# Designing a nanobody against Sm D3

The target is small nuclear ribonucleoprotein Sm D3 from Stramenopiles.

Target sequence: TVGVPISLLHEGEGRTVTVELKNGEVYRGHLAESEDSMNCQLSDVVLTQRDGQKAKLELVYVRGSQIKLVILPDILKNSPLLGKV

Starting nanobody, numbered sequentially along the chain: EVQLVESGGGVVQPGGSLRLSCAASGFFLGFHSLYWYRQAAGIERELIASISLYGSTKYVDSVKGRFTISRDNSENTMYLQMNSLRAEDTGLYYCTASAIFIWPDSDSEIEEYWGQGTLVTVSS

In silico complex, binder last:
Amino acid sequence: TVGVPISLLHEGEGRTVTVELKNGEVYRGHLAESEDSMNCQLSDVVLTQRDGQKAKLELVYVRGSQIKLVILPDILKNSPLLGKV
Amino acid sequence: EVQLVESGGGVVQPGGSLRLSCAASGFFLGFHSLYWYRQAAGIERELIASISLYGSTKYVDSVKGRFTISRDNSENTMYLQMNSLRAEDTGLYYCTASAIFIWPDSDSEIEEYWGQGTLVTVSS
């Protein structure tokens, strides 16, 4: 079984998420698939580069090792996986 | 110290306008979905407006067309422009900020911050 952060990432599939990379780039898009290693396939992506310039990408595969932070829709905050017990 | 601080409340006549501010300190507001709630005396707190970190807005029907939520991430502040105020808009207005973060190496966490409220009174 996977840990809570990975299970929560999978609950974000089908939703719009934000992924900030270690290099400062920010990807916002539909989380089509996510892997237990945190590799993510995003679609309909707006990429915000470090200089603030934006690009649109149809499909992006992001390596989990490059990810600094994933921001999920707060509608998921009632998931049973988000227990502070 | 992490805080949300509302301001801009006051007494206004029906048909008037107020602009509420919600300033964040101790954290960056731009990673959060932002909400305004109001609470009239004897009534449960109700959500009235939201703005996603992506800029998408939603409103309850009773305020649509009269209230506008906005955010200014460079000032770490969100706003609620309230026009055509009515007596039923009287209440204590709270701002909130909410996010779910996944940090790959250790933690997921829910952040949910609330302000203390600013009073809006529409006299009639």
């Amino acid at each position: 079984t996977v840990g809570v952060p990975i299970s929560l990432l999978h609950e974000g599939e089908g939703r719009t998420v934000t992924v900030e990379l270690k290099n400062g780039e920010v990807y916002r898009g539909h989380l089509a698939e996510s892997e237990d290693s945190m590799n993510c396939q995003l679609s309909d992506v707006v990429l915000t580069q470090r200089d603030g310039q934006k690009a649109k990408l149809e499909l992006v595969y992001v390596r989990g090792s490059q990810i600094k932070l994933v921001i999920l829709p707060d509608i998921l905050k009632n998931s049973p996986l988000l227990g502070k017990v | 110290e992490v805080q949300l601080v509302e301001s801009g409340g006051g007494v206004v006549q029906p048909g008037g306008s107020l602009r509420l501010s919600c300033a964040a300190s101790g954290f960056f507001l731009g990673f959060h979905s932002l909400y305004w709630y109001r609470q009239a005396a004897g009534i449960e707190r109700e959500l009235i407006a939201s703005i996603s970190l992506y800029g998408s807005t939603k409103y309850v029907d009773s305020v649509k067309g009269r209230f506008t939520i906005s955010r200014d991430n460079s000032e770490n502040t969100m706003y609620l422009q309230m026009n055509s105020l009515r007596a039923e808009d009287t209440g204590l207005y709270y701002c909130t900020a909410s996010a779910i973060f996944i940090w790959p190496d250790s933690d997921s966490e829910i952040e949910e911050y609330w302000g203390q409220g600013t009073l809006v009174t529409v006299s009639s």

All structures and binding effects here are computed predictions, not experimental measurements.

## The target's strands and the flank of CDR3

What happens when the nanobody takes Leu53Phe and Tyr54Phe in CDR2? Leu53 grazes target Thr18 and Ile71, while Tyr54 rests against target Thr16 and Arg28 and hydrogen-bonds to Thr18. Predicted affinity falls, so the starting design remains the parent, the best design so far on which each trial builds. The variant cannot be placed reliably on the target, leaving the lost hydroxyl and the added bulk as possible causes only.

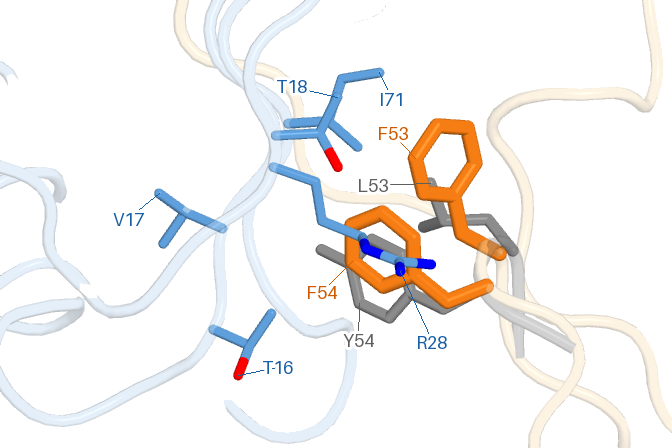
Leu53Phe and Tyr54Phe are laid onto the parent's pose, with old side chains gray, new ones orange, and target residues including Thr16, Thr18, Arg28 and Ile71 blue. These views use one predicted model apiece and draw its polar contacts as dashes; the text counts only contacts that most of the models share.

How does the pair Phe31Tyr and Trp103Tyr fare? Phe31 in CDR1 lies against target Ile71, and Trp103 in CDR3 against target Leu69. The predicted effect is positive, and both swaps enter the parent. The new rings keep those contacts, and Tyr31 adds a hydrogen bond to target Glu20. Binder Ile102 also gains target Pro5 and Met38, while binder Pro104 leaves target Lys68. A hydroxyl reaching a carboxylate without giving up packing is a plausible benefit, though the trial does not separate the swaps.

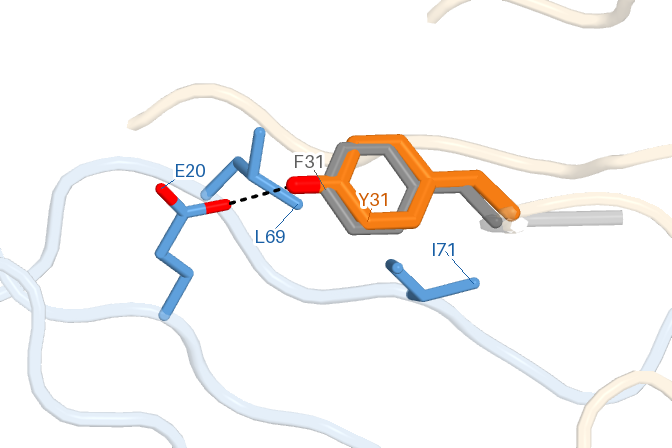
Phe31Tyr is shown with target Glu20, Leu69 and Ile71.

What does Tyr103Phe do? The parent's tyrosine sits against target Leu69. Predicted affinity is about the same, and Tyr103 stays. Phenylalanine meets the same leucine, which suggests that the ring makes the contact and the hydroxyl adds little.

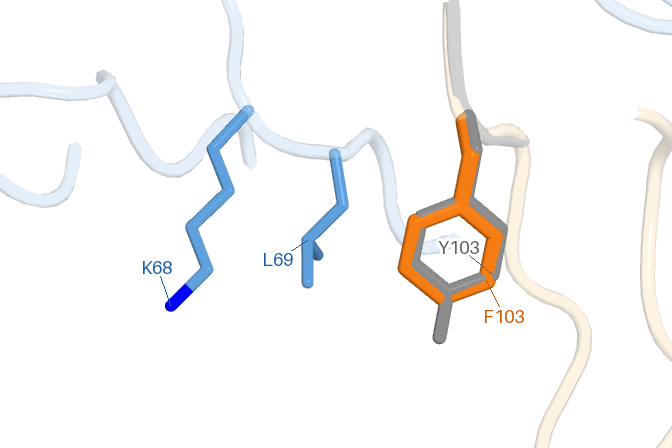
Tyr103Phe appears beside target Lys68 and Leu69.

Does moving a side-chain branch with Ile110Leu matter? Ile110, farther along CDR3, touches target Leu82. The predicted effect is neutral, so the parent is kept. Leucine leans on target Lys84 instead, apparently trading one contact for another of similar worth.

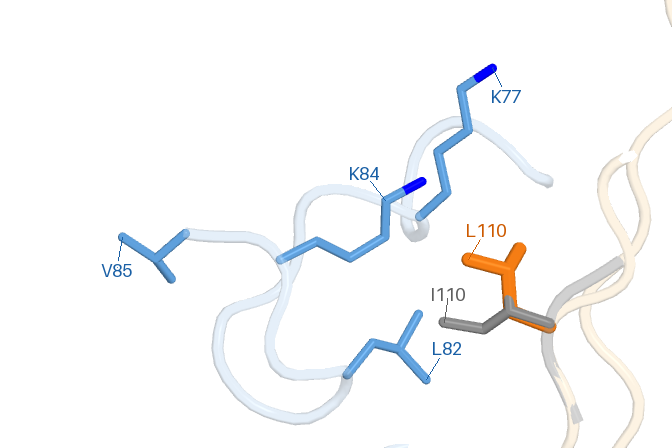
Ile110Leu is shown among target Lys77, Leu82, Lys84 and Val85.

What follows from Leu53Thr with Pro104Ser? Leu53 only brushes target Thr18 and Ile71, whereas Pro104 in CDR3 nestles against target Met38 and Ile67. The modelled interaction gets weaker, and neither swap is kept. Thr53 just reaches target Arg28, and Ser104 replaces proline's packing with a hydrogen bond to the Ile67 backbone. Binder Tyr54 also loses its hydrogen bonds to target Thr18, so part of the cost may arise at an unchanged neighbour.

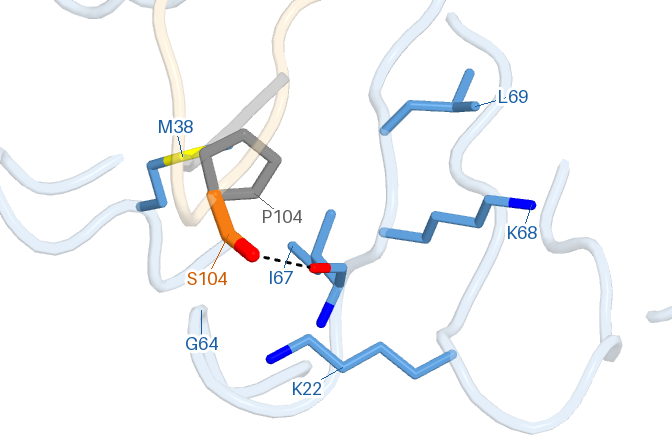
Pro104Ser is shown with target Met38, Ile67 and Lys68.

What if Pro104Ser is paired with Tyr54Asp instead? Pro104 contacts target Met38 and Ile67; Tyr54 covers target Thr16 and Arg28 and bonds to the side chain and backbone of Thr18. The variant is inferior by the score and is set aside. Its position on the target is too uncertain for contacts to explain the result, although both swaps remove rings that provide packing in the parent.

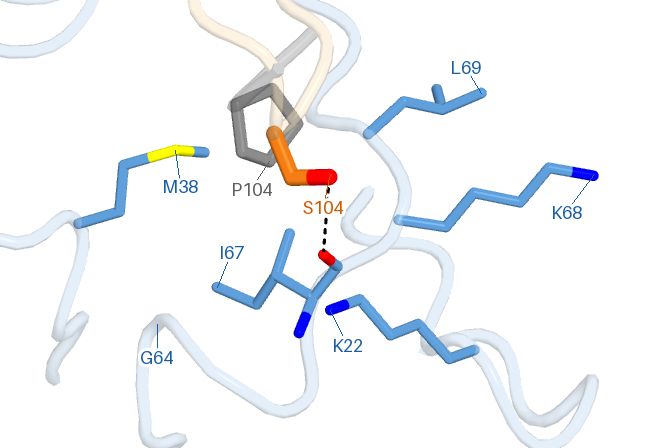
Pro104Ser appears near target Lys22, Met38, Ile67 and Lys68.

How do Ile100Leu and Phe101Ile affect CDR3? Ile100 pairs its backbone with target Leu72 and touches Leu72, Asp74, Leu76 and Lys77, while Phe101 lies on target Ile71. The modelled interaction holds roughly steady, and the parent stands. Leu100 keeps the backbone bond and exchanges Asp74 for target Leu82, and Ile101 shifts to target Leu69. This stretch seems to accept different hydrophobic shapes while its backbone pairing survives.

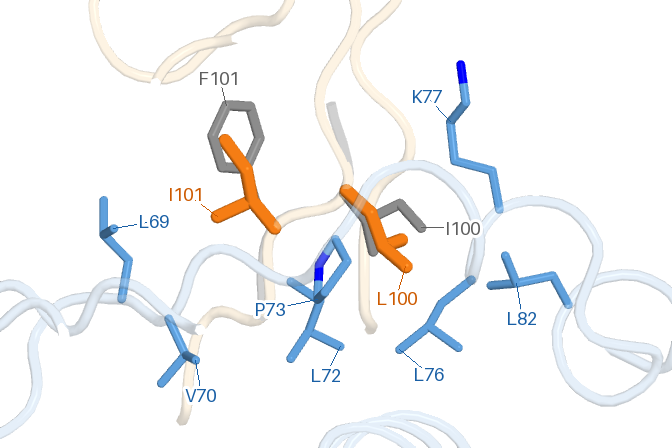
Ile100Leu and Phe101Ile are shown with target Leu69, Leu72, Leu76, Lys77 and Leu82.

## CDR3 and the surface around target Pro5

What comes of introducing charges with Tyr103Glu and Ser106Arg? Tyr103 rests on target Leu69, and Ser106 skims target Pro5. Together the swaps are expected to hurt, and they are dropped. Glu103 makes only faint contact with target Lys68 and Leu69, while Arg106 engages Pro5 no more than serine does. The likely cost is losing the ring on Leu69 without gaining a salt bridge in return.

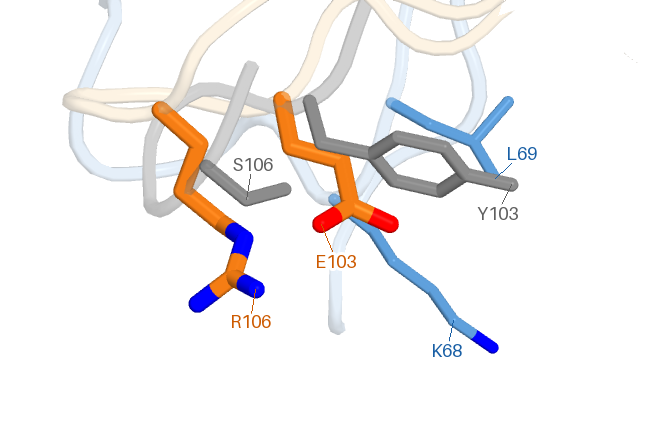
Tyr103Glu and Ser106Arg are shown with target Lys68 and Leu69.

What does Ser108Tyr change? The small CDR3 serine sits at the edge of contact with target Val4, Pro5, Leu8 and Leu82. Predicted affinity rises sharply, and this variant becomes the parent. Tyr108 presses against Val4, Pro5 and Leu82, probably burying a hydrophobic patch that serine is too short to cover. Elsewhere, binder Tyr54 gains a hydrogen bond to the backbone of target Val17, and binder Pro104 loosens from target Met38 and Ile67.

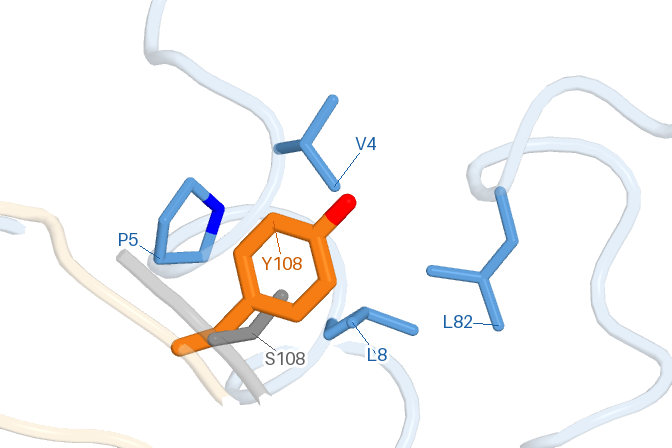
Ser108Tyr is shown with target Val4, Pro5, Leu8 and Leu82.

How does Tyr108Ala compare? It removes the ring lying on target Val4, Pro5 and Leu82. The predicted effect is negative, so Tyr108 stays. Alanine scarcely reaches target Pro5 and Leu8, although binder Pro104 regains target Met38 and Ile67. Being nonpolar seems insufficient at position 108 without the size to span the patch.

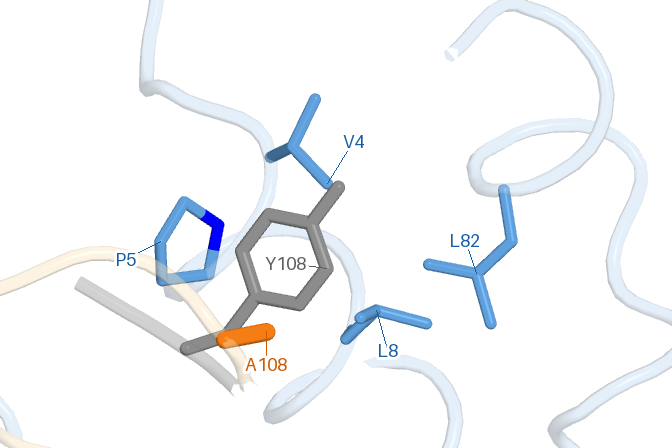
Tyr108Ala appears beside target Val4, Pro5, Leu8 and Leu82.

What do Ser33Phe, Tyr35Phe, Asp107Glu and Tyr108Arg do together? In CDR1, Ser33 touches target Asp74 and Tyr35 hydrogen-bonds to it. In CDR3, Asp107 grazes target Pro5, and Tyr108 covers target Val4, Pro5 and Leu82. The modelled interaction gets much weaker, and the parent is unchanged.

Phe33 contacts target Pro73 and Asp74, but Phe35 cannot supply the hydrogen bond. Glu107 remains marginal, and Arg108 keeps Pro5 and Leu82 but loses Val4. Nonpolar rings beside a carboxylate and a charge on a hydrophobic patch are both plausible mismatches, with their shares unresolved.

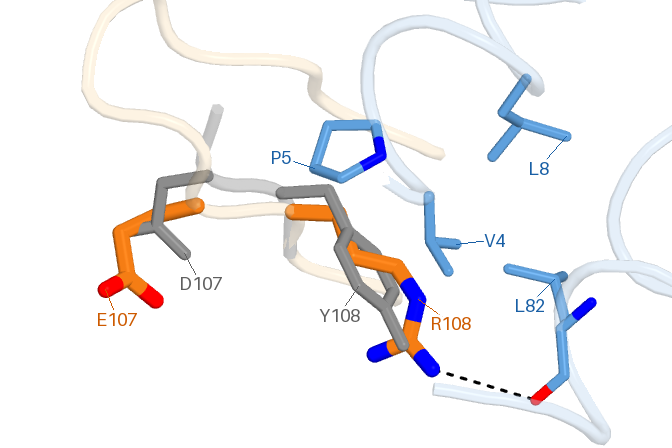
Tyr108Arg and Asp107Glu are shown with target Val4, Pro5, Leu8 and Leu82.

What about combining Ser33Thr, Ile102Val, Pro104Gly and Ser106Tyr? Ser33 touches target Asp74, and Ile102 meets target Pro5, Leu8 and Leu72 while pairing its backbone with Val70. Pro104 now only skirts target Met38, Ile67 and Lys68, as Ser106 does target Pro5. The combination is expected to help, and all four swaps are carried forward.

Thr33 keeps the Asp74 contact, and Val102 gives up only Leu8, which binder Tyr108 picks up. Gly104 forms a backbone hydrogen bond with Lys68. Tyr106 settles against target Ile6 and Met38 and bonds to the backbone of target Ser37. Glycine offers the backbone NH that proline lacks, and tyrosine covers fresh surface; either could contribute, but neither is tested alone.

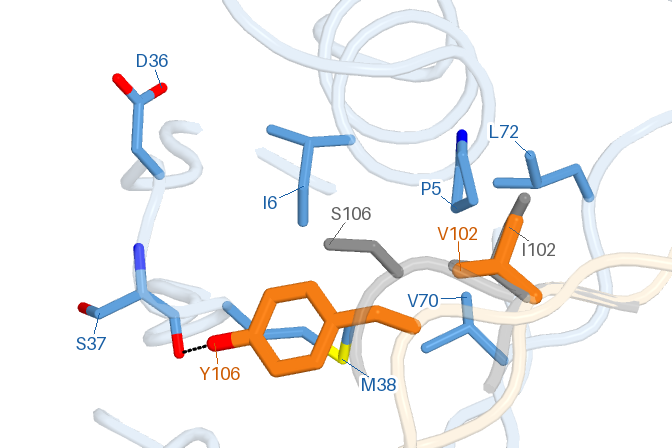
Ile102Val and Ser106Tyr are shown with target Pro5, Ile6, Ser37, Met38, Val70 and Leu72.

## CDR2 and the helix at target Asp74 and Lys77

What does Leu53Thr do by itself? In this parent, Leu53 sits snugly against target Ile71. Predicted affinity falls steeply, and leucine is retained. Thr53 leaves Ile71 and only brushes target Thr18 and Arg28, while binder Tyr54 loses its hydrogen bonds to target Val17 and Thr18. The earlier Thr53 variant also disturbs Tyr54, suggesting that leucine both supplies hydrophobic contact and positions its neighbour.

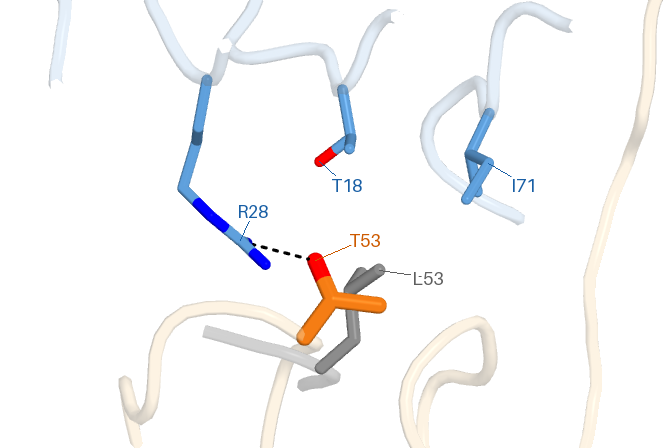
Leu53Thr is shown with target Thr18, Arg28 and Ile71.

Does Ala99Gly make a difference? This CDR3 alanine has only a glancing contact with target Asp74. The variant is about level by the score, and Ala99 stays. Glycine is similarly peripheral, and binder Ser98 loses its packing against Asp74 at no evident cost. The methyl group appears to contribute little.

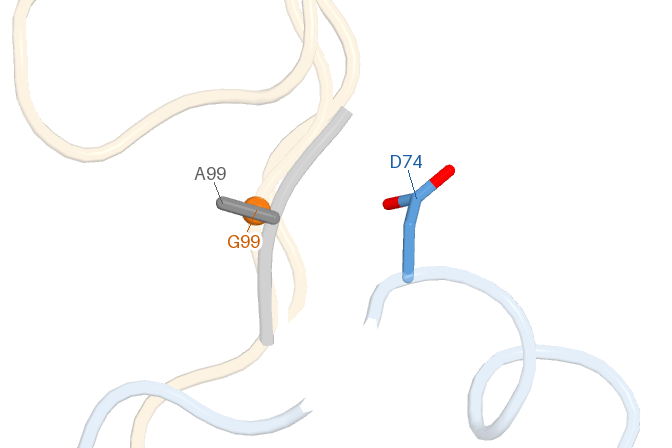
Ala99Gly appears next to target Asp74.

How does the design respond to Tyr54Asp with Ser98Ala? Tyr54 lies on target Thr16 and Arg28 and bonds to Val17 and Thr18; Ser98 in CDR3 hydrogen-bonds to target Asp74 and Lys77. The predicted effect is strongly negative, and both swaps are discarded. Asp54 hardly reaches Thr16 or Arg28, forming no salt bridge despite its charge. Ala98 still touches Asp74 but loses serine's bonds, and binder Tyr31 loses its bond to target Glu20. Disrupting polar contacts across the CDRs probably explains the size of the drop.

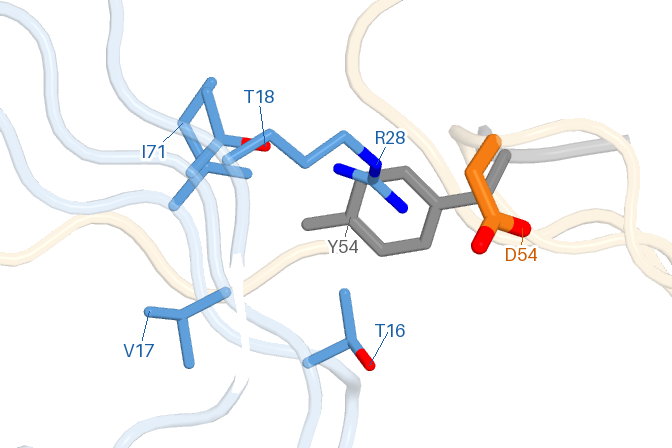
Tyr54Asp is shown with target Thr16, Val17, Thr18 and Arg28.

What is the effect of Glu112Tyr? Glu112 in CDR3 forms a salt bridge with target Lys77. The swap is expected to hurt, so glutamate remains. Tyr112 finds target Val85, but the salt bridge disappears, as do the bonds from binder Ser98 to Lys77 and from binder Tyr31 to target Glu20. The new packing apparently cannot repay those polar losses.

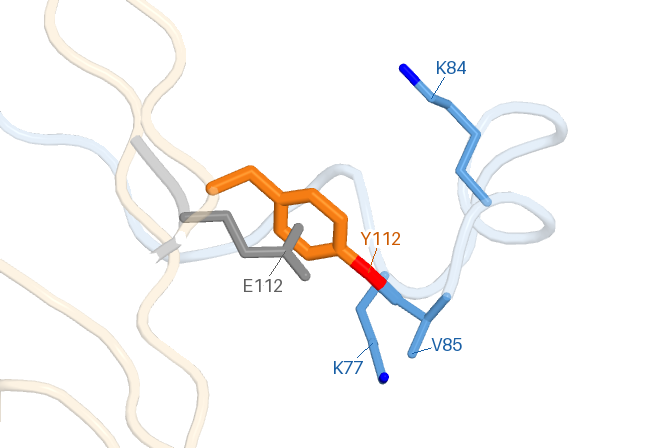
Glu112Tyr is shown with target Lys77, Lys84 and Val85.

## The strand around target Lys68

Where do Tyr54Asp, Val102Ile, Tyr103Trp and Gly104Pro lead? Tyr54 engages target Thr16, Val17, Thr18 and Arg28. Val102 touches target Pro5 and Leu72 and pairs with Val70, Tyr103 lies on target Leu69, and Gly104 bonds to the backbone of target Lys68. The variant is far inferior by the score, and the parent stands.

Asp54 retains only a trace of contact with Arg28. Ile102 adds target Leu8 and Met38, and Trp103 keeps Leu69. Pro104 touches Lys68 without the backbone bond, and binder Tyr106 loses its bond to target Ser37. The losses point toward positions 54 and 104, though the trial isolates neither.

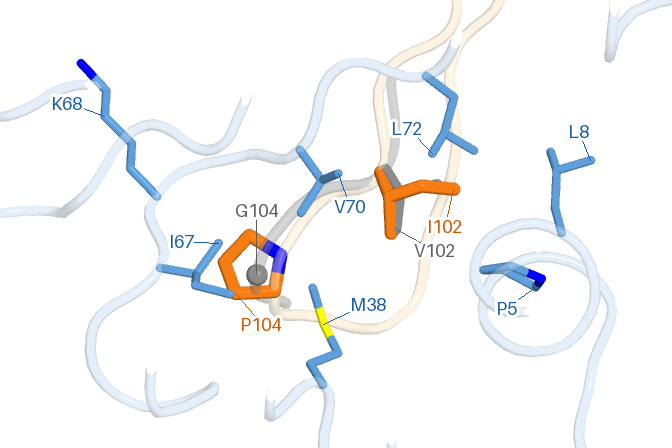
Val102Ile and Gly104Pro are shown with target Pro5, Leu8, Met38, Lys68, Val70 and Leu72.

What does Gly104Asp bring? Glycine's contact is its backbone hydrogen bond with target Lys68. The modelled interaction gets weaker, and Gly104 is kept. Asp104 preserves that bond, packs against target Lys22 and Lys68, and makes a salt bridge with Lys22, yet binder Tyr106 loses its bond to target Ser37. The contacts do not fully explain the result. A side chain here may strain the loop, or the charge may pay too much to shed water.

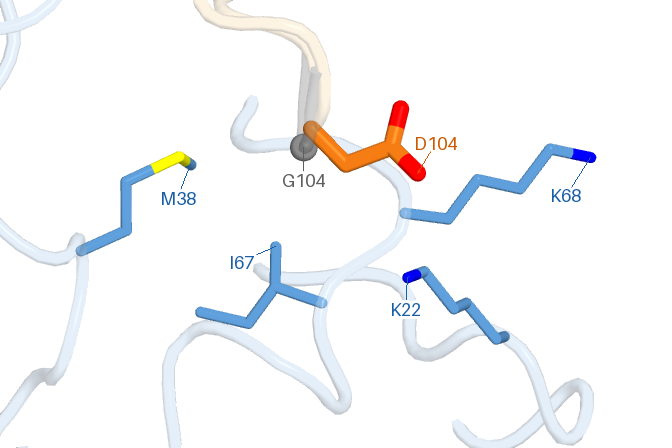
Gly104Asp is shown with target Lys22, Met38, Ile67 and Lys68.

## The whole interface

The best design carries Phe31Tyr, Ser33Thr, Ile102Val, Trp103Tyr, Pro104Gly, Ser106Tyr and Ser108Tyr. Its predicted affinity is far above that of the starting nanobody, and its interface is modelled with confidence.

Final sequence: EVQLVESGGGVVQPGGSLRLSCAASGFFLGYHTLYWYRQAAGIERELIASISLYGSTKYVDSVKGRFTISRDNSENTMYLQMNSLRAEDTGLYYCTASAIFVYGDYDYEIEEYWGQGTLVTVSS

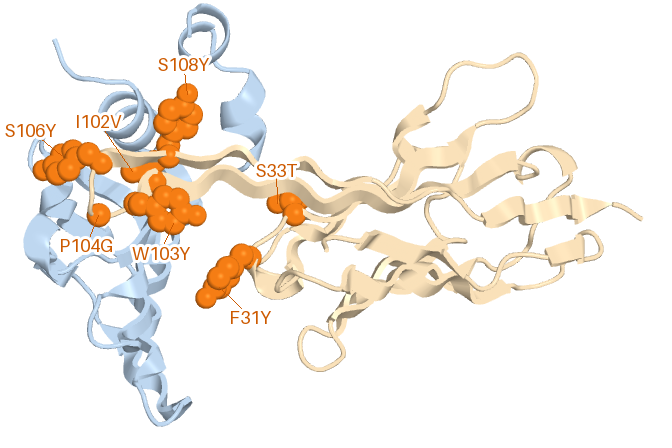
The final complex shows the target in pale blue and the nanobody in pale orange, with side chains that differ from the start as orange spheres.

The predictions favor a CDR3 whose backbone at positions 100, 102 and 104 pairs with target Leu72, Val70 and Lys68. Hydrophobic side chains suit binder positions 100 to 102, with some freedom of shape, followed by an aromatic ring at 103 and glycine at 104. Binder Tyr108 on the patch of target Val4, Pro5, Leu8 and Leu82 gives the clearest single predicted gain. Binder Tyr106 against target Ile6 and Met38, and Tyr31 bonding to target Glu20, are favored as parts of combinations.

Around this core, the predictions favor binder Leu53 and Tyr54 together on the target's strands, hydroxyls at binder positions 35 and 98 facing target Asp74, and binder Glu112 opposite target Lys77. They argue against shrinking position 108, putting threonine at 53, or trading the salt bridge at 112 for a ring. Added charge also looks best avoided at 104, even with a salt bridge on offer, and, on the evidence of combined swaps only, at 54, 103 and 108.